Designing a nanobody against a winged helix protein

The starting design was a nanobody of 121 residues, set against a winged helix-turn-helix domain-containing protein from Halobacteria. Residues are numbered sequentially along each chain, without an antibody numbering scheme.

Target sequence: MTATQTDIHLSPTDEAILDEIDAHGRATTTLIARVIDKNEQHVRDRVKRLVEHGVLMTVAPHLYDRPEAARDYLPADEFDD

Starting nanobody: QVQLVESGGGSVQAGGSLRLSCAASGVTDNVVQLGWFRQAPGKQREFVAAIVVRNGNAYYADSVKGRFTITRDNAKNTMYLQMDSLKPEDTAVYYCNAVDNSSPSGLDHYWGQGTQVTVSS

Modelled complex:
């Protein structure tokens, strides 16, 4: 599926998380939080939600990446925000 | 606690097939991802395939896409990895994996004991 229909609203923080992974590949929440300048627990909370809904997958303890199907995913609000 | 037991490993020549099974117990609504990882000697454990529990979609590492198929029998809490067109580089210990969202600090991984797959050329 080139675009994944998500059942959650993606926040600006979610979009920043996804952009970081899309640009640099699999990442830890510690690295992502530093790069996007957000609180690490907040990033962990958002990543947890993204994994629950299949937008991200955990590919090792504390390491996250896009699933193949979600690699073509565009956040629902990208063009309206 | 989620408990995972793998079976079905063995030795096979390149081009052959194997089917791995993972019996899961203690699976609750907090389990969000089920899958398979593998670890070859001297290498880090790597992702192979997973099912997202919420939607049932399956995902694969690029190195196994088109050759491996993950499926789940929800009635038996059993997950399978069908491995076709096996290559020597698929030689590894294969681990069944469950990801649980009950911890407030993140996601927890649970692992089985592993099953050896050996592919000879």
């Amino acid at each position: 599926m080139t675009a994944t229909q998500t059942d959650i609203h993606l926040s600006p923080t979610d979009e920043a998380i996804l952009d970081e992974i899309d640009a640099h590949g699999r990442a830890t929440t510690t690295l992502i939080a530093r790069v996007i300048d957000k609180n690490e627990q907040h990033v962990r909370d958002r990543v947890k939600r993204l994994v629950e809904h299949g937008v991200l997958m955990t590919v090792a303890p504390h390491l996250y990446d896009r699933p193949e199907a979600a690699r073509d995913y565009l956040p629902a609000d990208e063009f309206d925000d | 606690q989620v408990q995972l037991v793998e079976s079905g490993g063995g030795s096979v020549q390149a081009g052959g097939s194997l089917r791995l099974s993972c019996a899961a117990s203690g699976v609750t609504d907090n389990v969000v991802q089920l899958g398979w990882f593998r670890q070859a000697p001297g290498k880090q454990r790597e992702f192979v395939a997973a099912i997202v529990v919420r939607n049932g979609n399956a995902y694969y590492a690029d190195s196994v896409k088109g050759r491996f198929t993950i499926t789940r029998d929800n009635a038996k809490n059993t997950m399978y990895l069908q491995m076709d067109s096996l290559k020597p580089e698929d030689t590894a210990v294969y681990y069944c994996n469950a990801v649980d969202n009950s911890s407030p600090s993140g996601l927890d991984h649970y692992w089985g004991q592993g099953t050896q797959v050996t592919v000879s050329s």

The nanobody's CDR3 loop lay along the target helix bearing Gln41, Lys48, Val51 and Glu52, and continued onto the strand at Thr58. CDR1 touched the target's Glu52, Met57 and Thr58, while CDR2 reached from His53 to Ala69. The framework's Phe37, Phe47 and Trp111 covered the target from Met57 to Pro61.

Every structure here was computed, and every statement about binding is a prediction drawn from a modeled interface, not a measurement. Each trial mutated the binder and was compared with the current lead, initially the starting design.

Trial 1 put phenylalanine in place of Gln33 in CDR1, which had packed on the target's Met57 and hydrogen-bonded to the backbone of Thr58. The variant ranked far lower, and no reliable pose emerged. Phenylalanine's side chain cannot make that bond, and its ring may also have been too bulky.

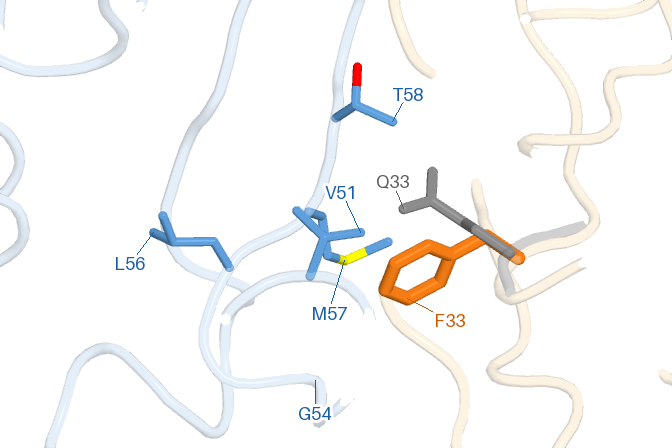
Phenylalanine (orange) in place of Gln33 (gray), laid onto the earlier pose near the target's Met57 and Thr58 (blue). Throughout, dashed lines are the polar contacts of just the one model drawn; the discussion ignores those that don't recur across predictions.

Trial 2 placed phenylalanine at Asn101 in CDR3, a residue that bonded to the target's Glu52 and, through its backbone, to Lys48. Predicted affinity was far lower. The complex could not be modeled with confidence, but an oily ring was probably a poor neighbor for these charged residues.

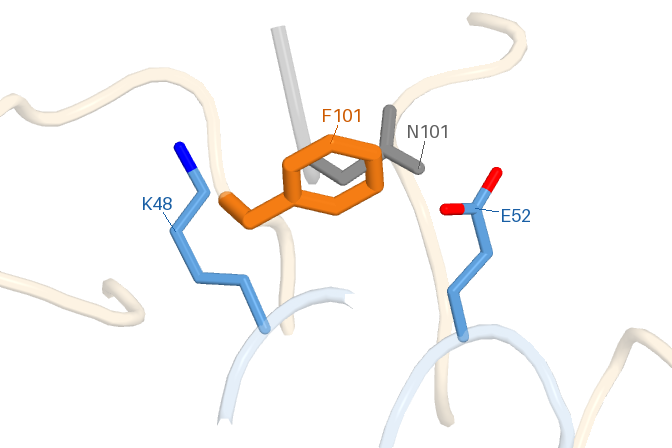
Phenylalanine in place of Asn101, with the target's Lys48 and Glu52.

In trial 3, aspartate stood in place of Ser103, whose backbone hydrogen-bonded to the target's Lys48. The predicted effect was neutral, and the lead was retained. The bond persisted, as might be expected of a contact that did not use the side chain.

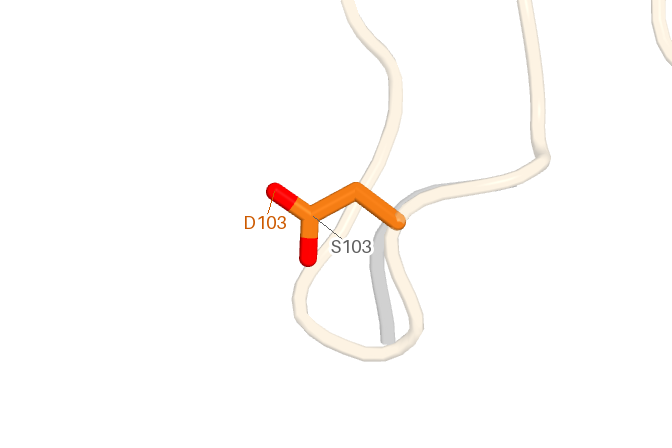
Aspartate in place of Ser103, with the old binder laid onto the new pose and no target residue near enough to draw.

Trial 4 combined tyrosine in place of Arg54 with isoleucine in place of Tyr59, both in CDR2. The arginine had formed a salt bridge with the target's Asp7 and both packed on and bonded to His53; Tyr59 had rested on Met57, Pro67 and Ala69. The pair ranked lower. Tyr54 kept only the packing on His53, and Ile59 lost Ala69. Removing a positive charge from an acidic neighborhood may have hurt, though the mutations were not tested separately.

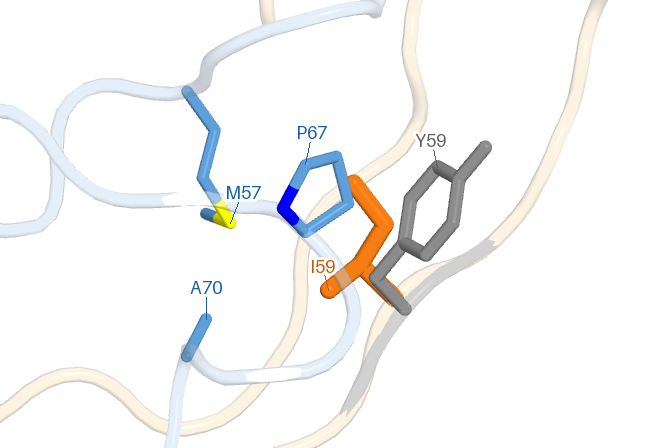
Isoleucine in place of Tyr59 near the target's Met57, Pro67 and Ala70, with the old binder laid onto the new pose.

Trial 5 tried histidine alone in place of Tyr59, again altering the contact with the target's Met57, Pro67 and Ala69. Predicted affinity was about the same, so the lead stood. Histidine also kept Met57 and Pro67 while losing Ala69, suggesting that this contact mattered little.

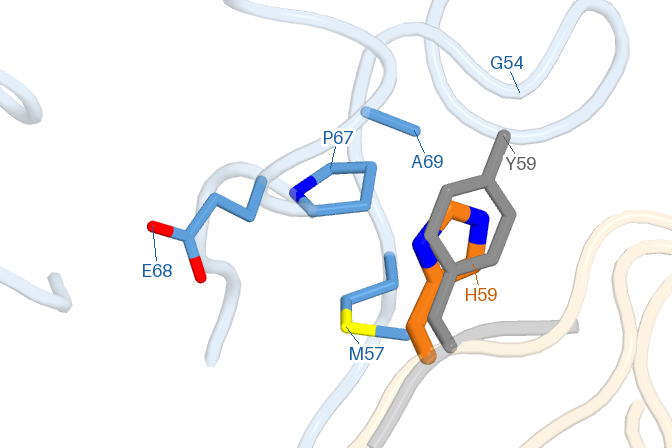
Histidine in place of Tyr59, with the target's Met57, Pro67 and Ala69.

Trial 6 introduced histidine in place of Val32, which packed on the target's Glu52, and glutamine in place of Arg54, the partner of Asp7 and His53. The predicted effect was strongly negative, leaving no trustworthy pose. Crowding at position 32 or the lost charge at 54 could have been responsible.

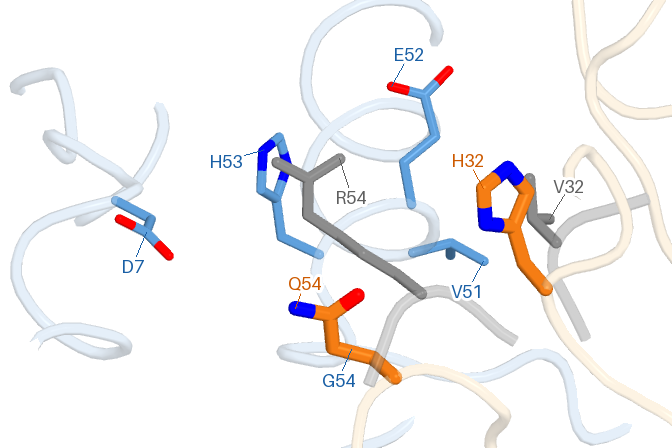
Histidine in place of Val32 and glutamine in place of Arg54, with the target's Asp7, Glu52 and His53.

Trial 7 put proline in place of Val99, which lay against the target's Thr58, and tryptophan in place of Leu107, which lay against Lys48 and Val51. This design ranked far lower and had no dependable pose. Proline restricts the backbone and tryptophan needs room, so either might have distorted CDR3.

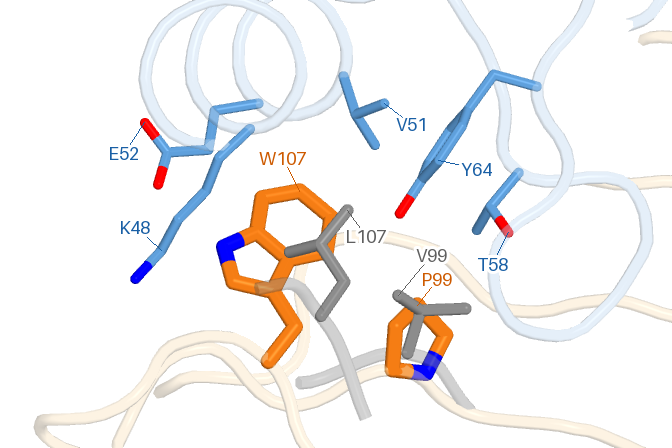
Proline in place of Val99 and tryptophan in place of Leu107, laid onto the earlier pose by the target's Lys48, Val51 and Thr58.

Trial 8 put aspartate in place of Gly106, a CDR3 residue that only grazed the target's Lys48. Predicted affinity was higher, and the variant became the current lead. Asp106 packed on the target's Arg44 and His62 and hydrogen-bonded to His62 and Tyr64, although the binder's Asn101 lost its backbone bond to Lys48. A short, negative side chain apparently suited this polar site beside an arginine, which glycine had left unused.

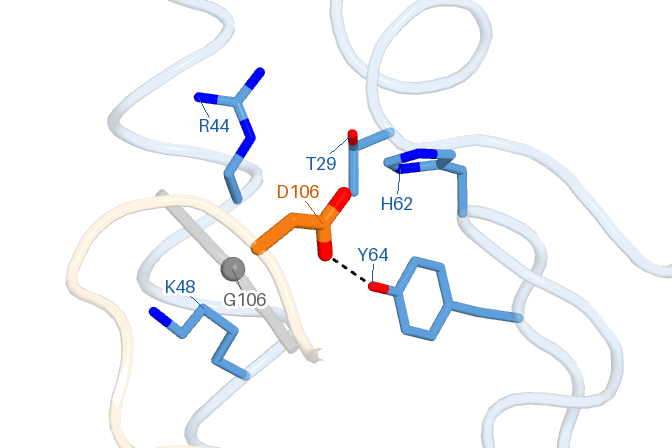
Aspartate in place of Gly106, among the target's Thr29, Arg44, His62 and Tyr64.

Trial 9 paired glycine in place of Tyr59 with threonine in place of Leu107. In the new lead, the tyrosine had packed on the target's Met57 and Pro67, and the leucine on Lys48, Val51, Thr58 and Tyr64. The pair ranked higher and was carried forward. Thr107 bonded to the target's Tyr64 through both backbone and side chain. Gly59 hardly reached the target, and the binder's Ala50 took over from Phe47 against Met57. The new bonds or the freed space may have helped; neither mutation could be credited alone.

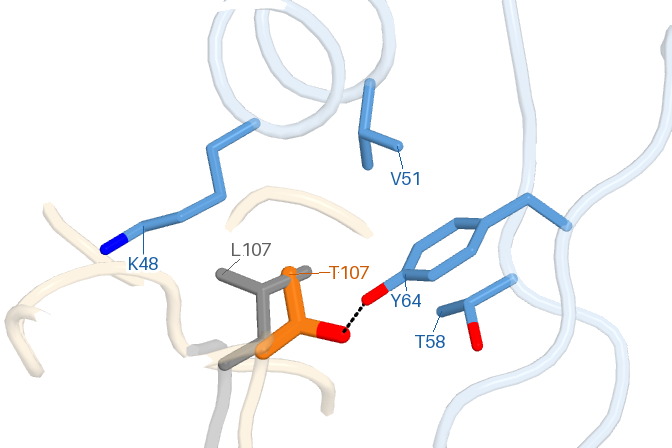
Threonine in place of Leu107, with the target's Lys48, Val51, Thr58 and Tyr64.

Trial 10 used threonine in place of Val99, beside the target's Thr58, and methionine in place of Asp106, which now bonded to Thr29 and His62 and packed on Arg44. Predicted affinity fell far below the lead's. Thr99 and the binder's Gln33 gained bonds to Thr58, but Met106 merely packed on His62. The binder's Ser105, Thr107 and His109 also lost bonds to Lys48, Tyr64 and Thr58, respectively. Removing the aspartate may have loosened the whole loop.

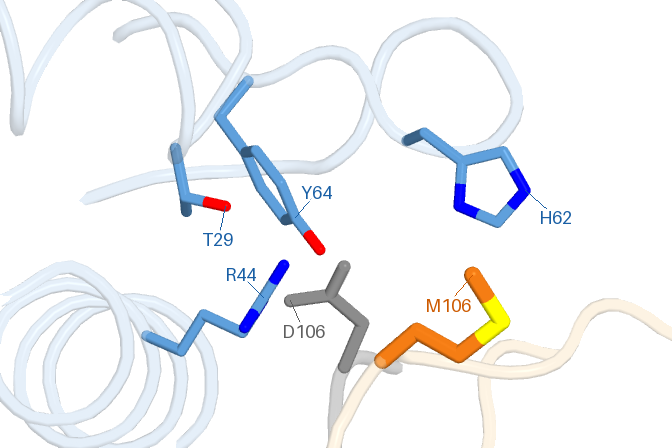
Methionine in place of Asp106, with the target's Thr29, Arg44 and His62.

In trial 11, asparagine went in place of Gln33 and tryptophan in place of Asp106. The former residue had held the target's Met57 and Thr58, the latter Thr29, Arg44 and His62. The result ranked far lower, without a credible pose. Asparagine may have been too short to reach the strand, and tryptophan too large for the polar site.

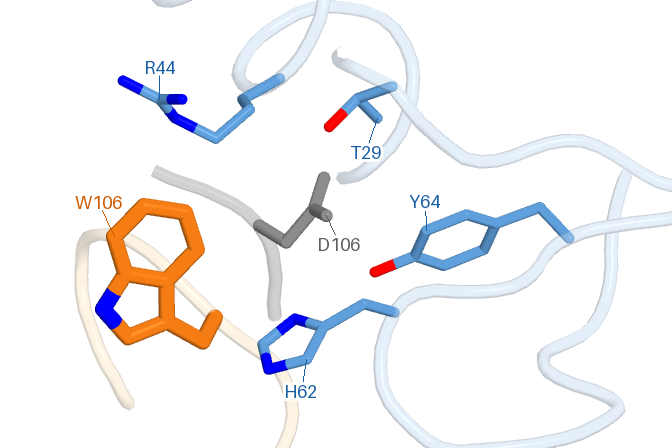
Tryptophan in place of Asp106, with the target's Thr29, Arg44 and His62.

Trial 12 brought tyrosine in place of Gln33, next to the target's Met57 and Thr58, and tryptophan in place of Ser105, whose backbone bonded to Lys48. Here the predicted effect was sharply negative, and the pose was uncertain. Together with the other replacements of Gln33, this suggested that glutamine's length and amide both mattered, although Trp105 could have contributed.

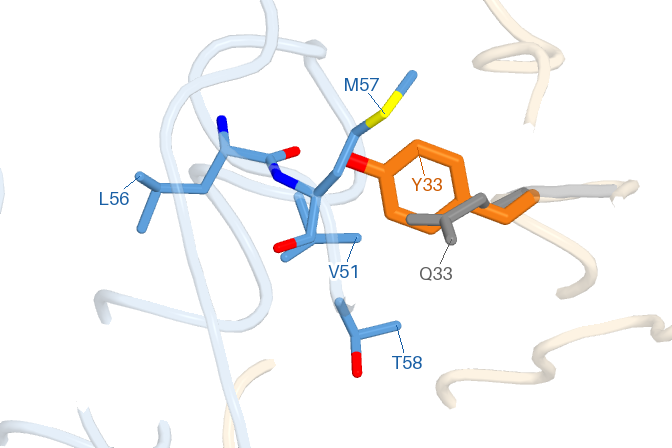
Tyrosine in place of Gln33, laid onto the earlier pose near the target's Met57 and Thr58.

Trial 13 put alanine in place of Val52, which packed on the target's Gly54 and Met57, and glycine in place of Ser103, the backbone partner of Lys48. Predicted affinity was higher, making this the current lead. Ala52 only brushed the target, and Gly103 kept the backbone bond. The binder's Arg54 gained packing on Glu52, and its Asn57 bonded to the backbone of the target's Gly54. Less bulk may have let CDR2 settle closer, though glycine's flexibility could also have helped.

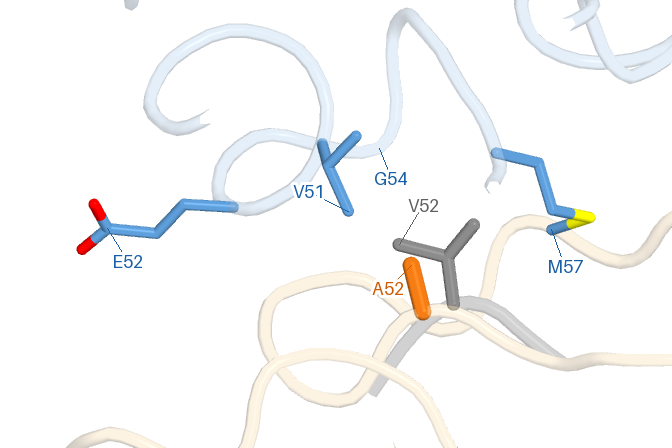
Alanine in place of Val52, with the target's Glu52, Gly54 and Met57.

Trial 14 tested threonine in place of Pro104, whose backbone bonded to the target's Gln41. The ranking was essentially unchanged, and proline stayed. Thr104 made only glancing contact with Gln41 and Lys48, while the binder's Arg54 switched its salt bridge from Glu52 to Asp7. The Gln41 bond appeared dispensable.

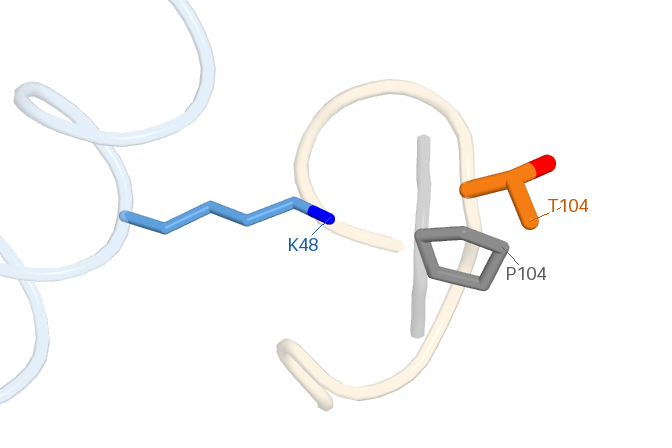
Threonine in place of Pro104, with the target's Lys48.

Trial 15 set methionine in place of Ala52, which skimmed the target's Gly54 and Met57, and arginine in place of Asp106, the partner of Thr29, Arg44 and His62. The design ranked far lower. Met52 packed on the target's Val51, Gly54 and Met57, but CDR2 rearranged: it gained other contacts while losing Arg54's hold on Glu52 and Asn57's bond to Gly54. Arg106 scarcely reached His62. Repulsion from the target's Arg44 and crowding under CDR2 were both plausible causes.

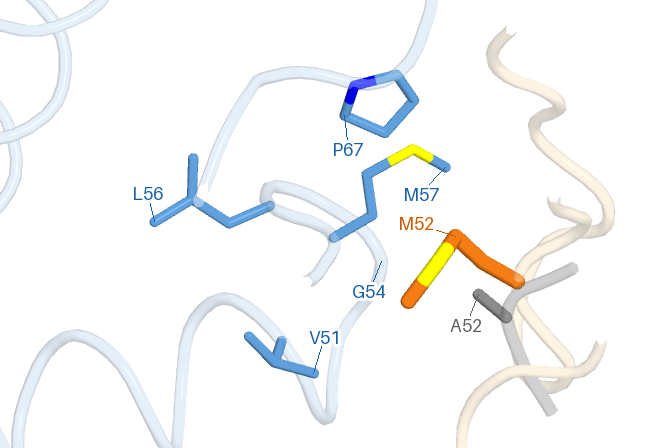
Methionine in place of Ala52, with the target's Val51, Gly54 and Met57.

Trial 16 combined serine in place of Asp29, which had no lasting target contact, with glutamine in place of Asn57, which bonded to the target's Gly54 backbone and packed on Ala69. Predicted affinity held about level, and neither mutation was kept. Ser29 likewise found no steady partner, and Gln57 packed on Pro67 instead, perhaps an even exchange.

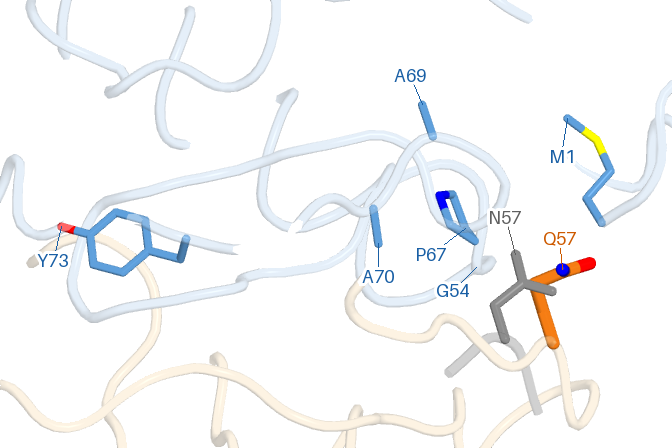
Glutamine in place of Asn57, with the target's Gly54, Pro67 and Ala69.

Trial 17 put leucine in place of Gly103, whose backbone bonded to the target's Lys48, and serine in place of Asp106, which engaged Thr29, Arg44 and His62. The predicted effect was negative. The pose shifted, and although Leu103 kept its bond, Ser106 was left just skimming His62. The binder's Ser105 and Thr107 lost their backbone bonds, which new ones from Asn101 to Lys48 apparently did not offset. A small polar residue seemed no substitute for aspartate, though leucine may have shared the blame.

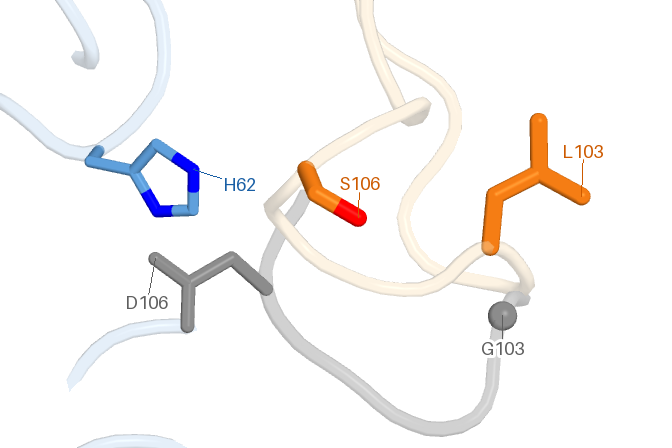
Leucine in place of Gly103 and serine in place of Asp106 near the target's His62, with the old binder laid onto the new pose.

Trial 18 tried lysine in place of Arg54, which packed on the target's Glu52 and His53, with a salt bridge to the first and a hydrogen bond to the second. The variant ranked about level, and arginine remained. Lys54 kept only the packing on His53. Since the uncharged replacements had appeared only in lower-ranking pairs, positive charge may have mattered more than any particular bond.

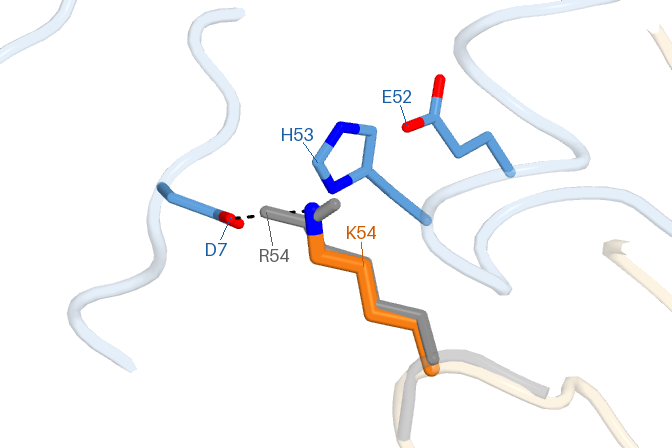
Lysine in place of Arg54, with the target's Asp7, Glu52 and His53.

Trial 19 placed tyrosine at Asn57, which contacted the target's Gly54 and Ala69, and tryptophan at Gly59, which barely met Met57 and Pro67. Predicted affinity was lower. Tyr57 turned to the target's Ala3, and Trp59 packed on Gly54, Met57 and Pro67. The binder's Phe47 regained Met57, but Phe37, Ala50 and Arg54 lost packing on Ala60, Met57 and Glu52, respectively. The added rings probably displaced their neighbors.

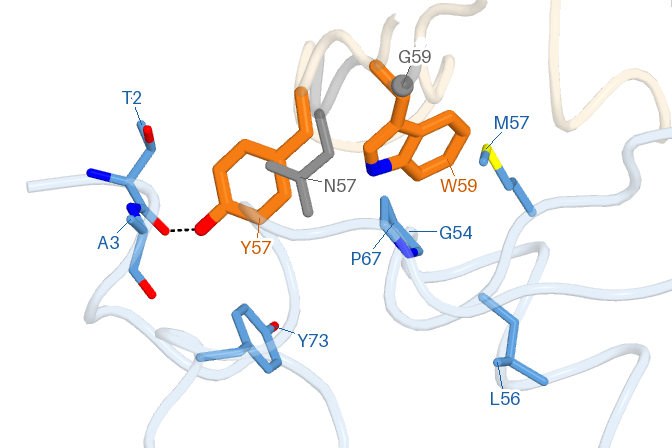
Tyrosine in place of Asn57 and tryptophan in place of Gly59, with the target's Ala3, Gly54, Met57 and Pro67.

The best design overall was the lead from trial 13, carrying Ala52, Gly59, Gly103, Asp106 and Thr107. It ranked far higher than the start, and its interface was predicted with confidence.

Final nanobody: QVQLVESGGGSVQAGGSLRLSCAASGVTDNVVQLGWFRQAPGKQREFVAAIAVRNGNAGYADSVKGRFTITRDNAKNTMYLQMDSLKPEDTAVYYCNAVDNSGPSDTDHYWGQGTQVTVSS

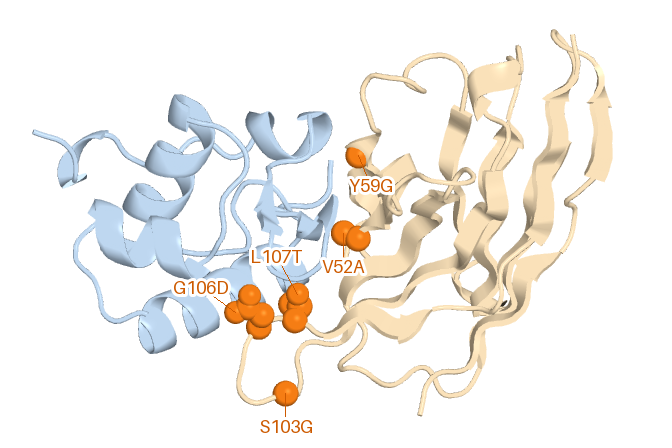
The final complex, with the target pale blue, the binder pale orange and side chains that differ from the start as orange spheres.

For this target, the predictions favored a CDR3 held by polar contacts. The clearest gain was aspartate at binder position 106, facing the target's Thr29, Arg44 and His62. Beside it, Thr107 offered a hydroxyl to Tyr64, and the loop's backbone bonded to Lys48. Along the target's strand, the favored design kept Gln33 against Met57 and Thr58, Val99 and His109 at Thr58, and Phe37 and Phe47 over Val59. In CDR2, the predictions favored a positive residue at 54, near the target's Glu52 and His53, and small residues at 52 and 59, although those gains came in paired mutations.

The predictions argued against phenylalanine at binder positions 33 and 101 and, less directly, against any replacement of Gln33 or Asp106 that was tried, or added bulk at 32, 52, 57 with 59, and 107. Short side chains that left room for hydrogen bonds generally fared better than large ones that added packing.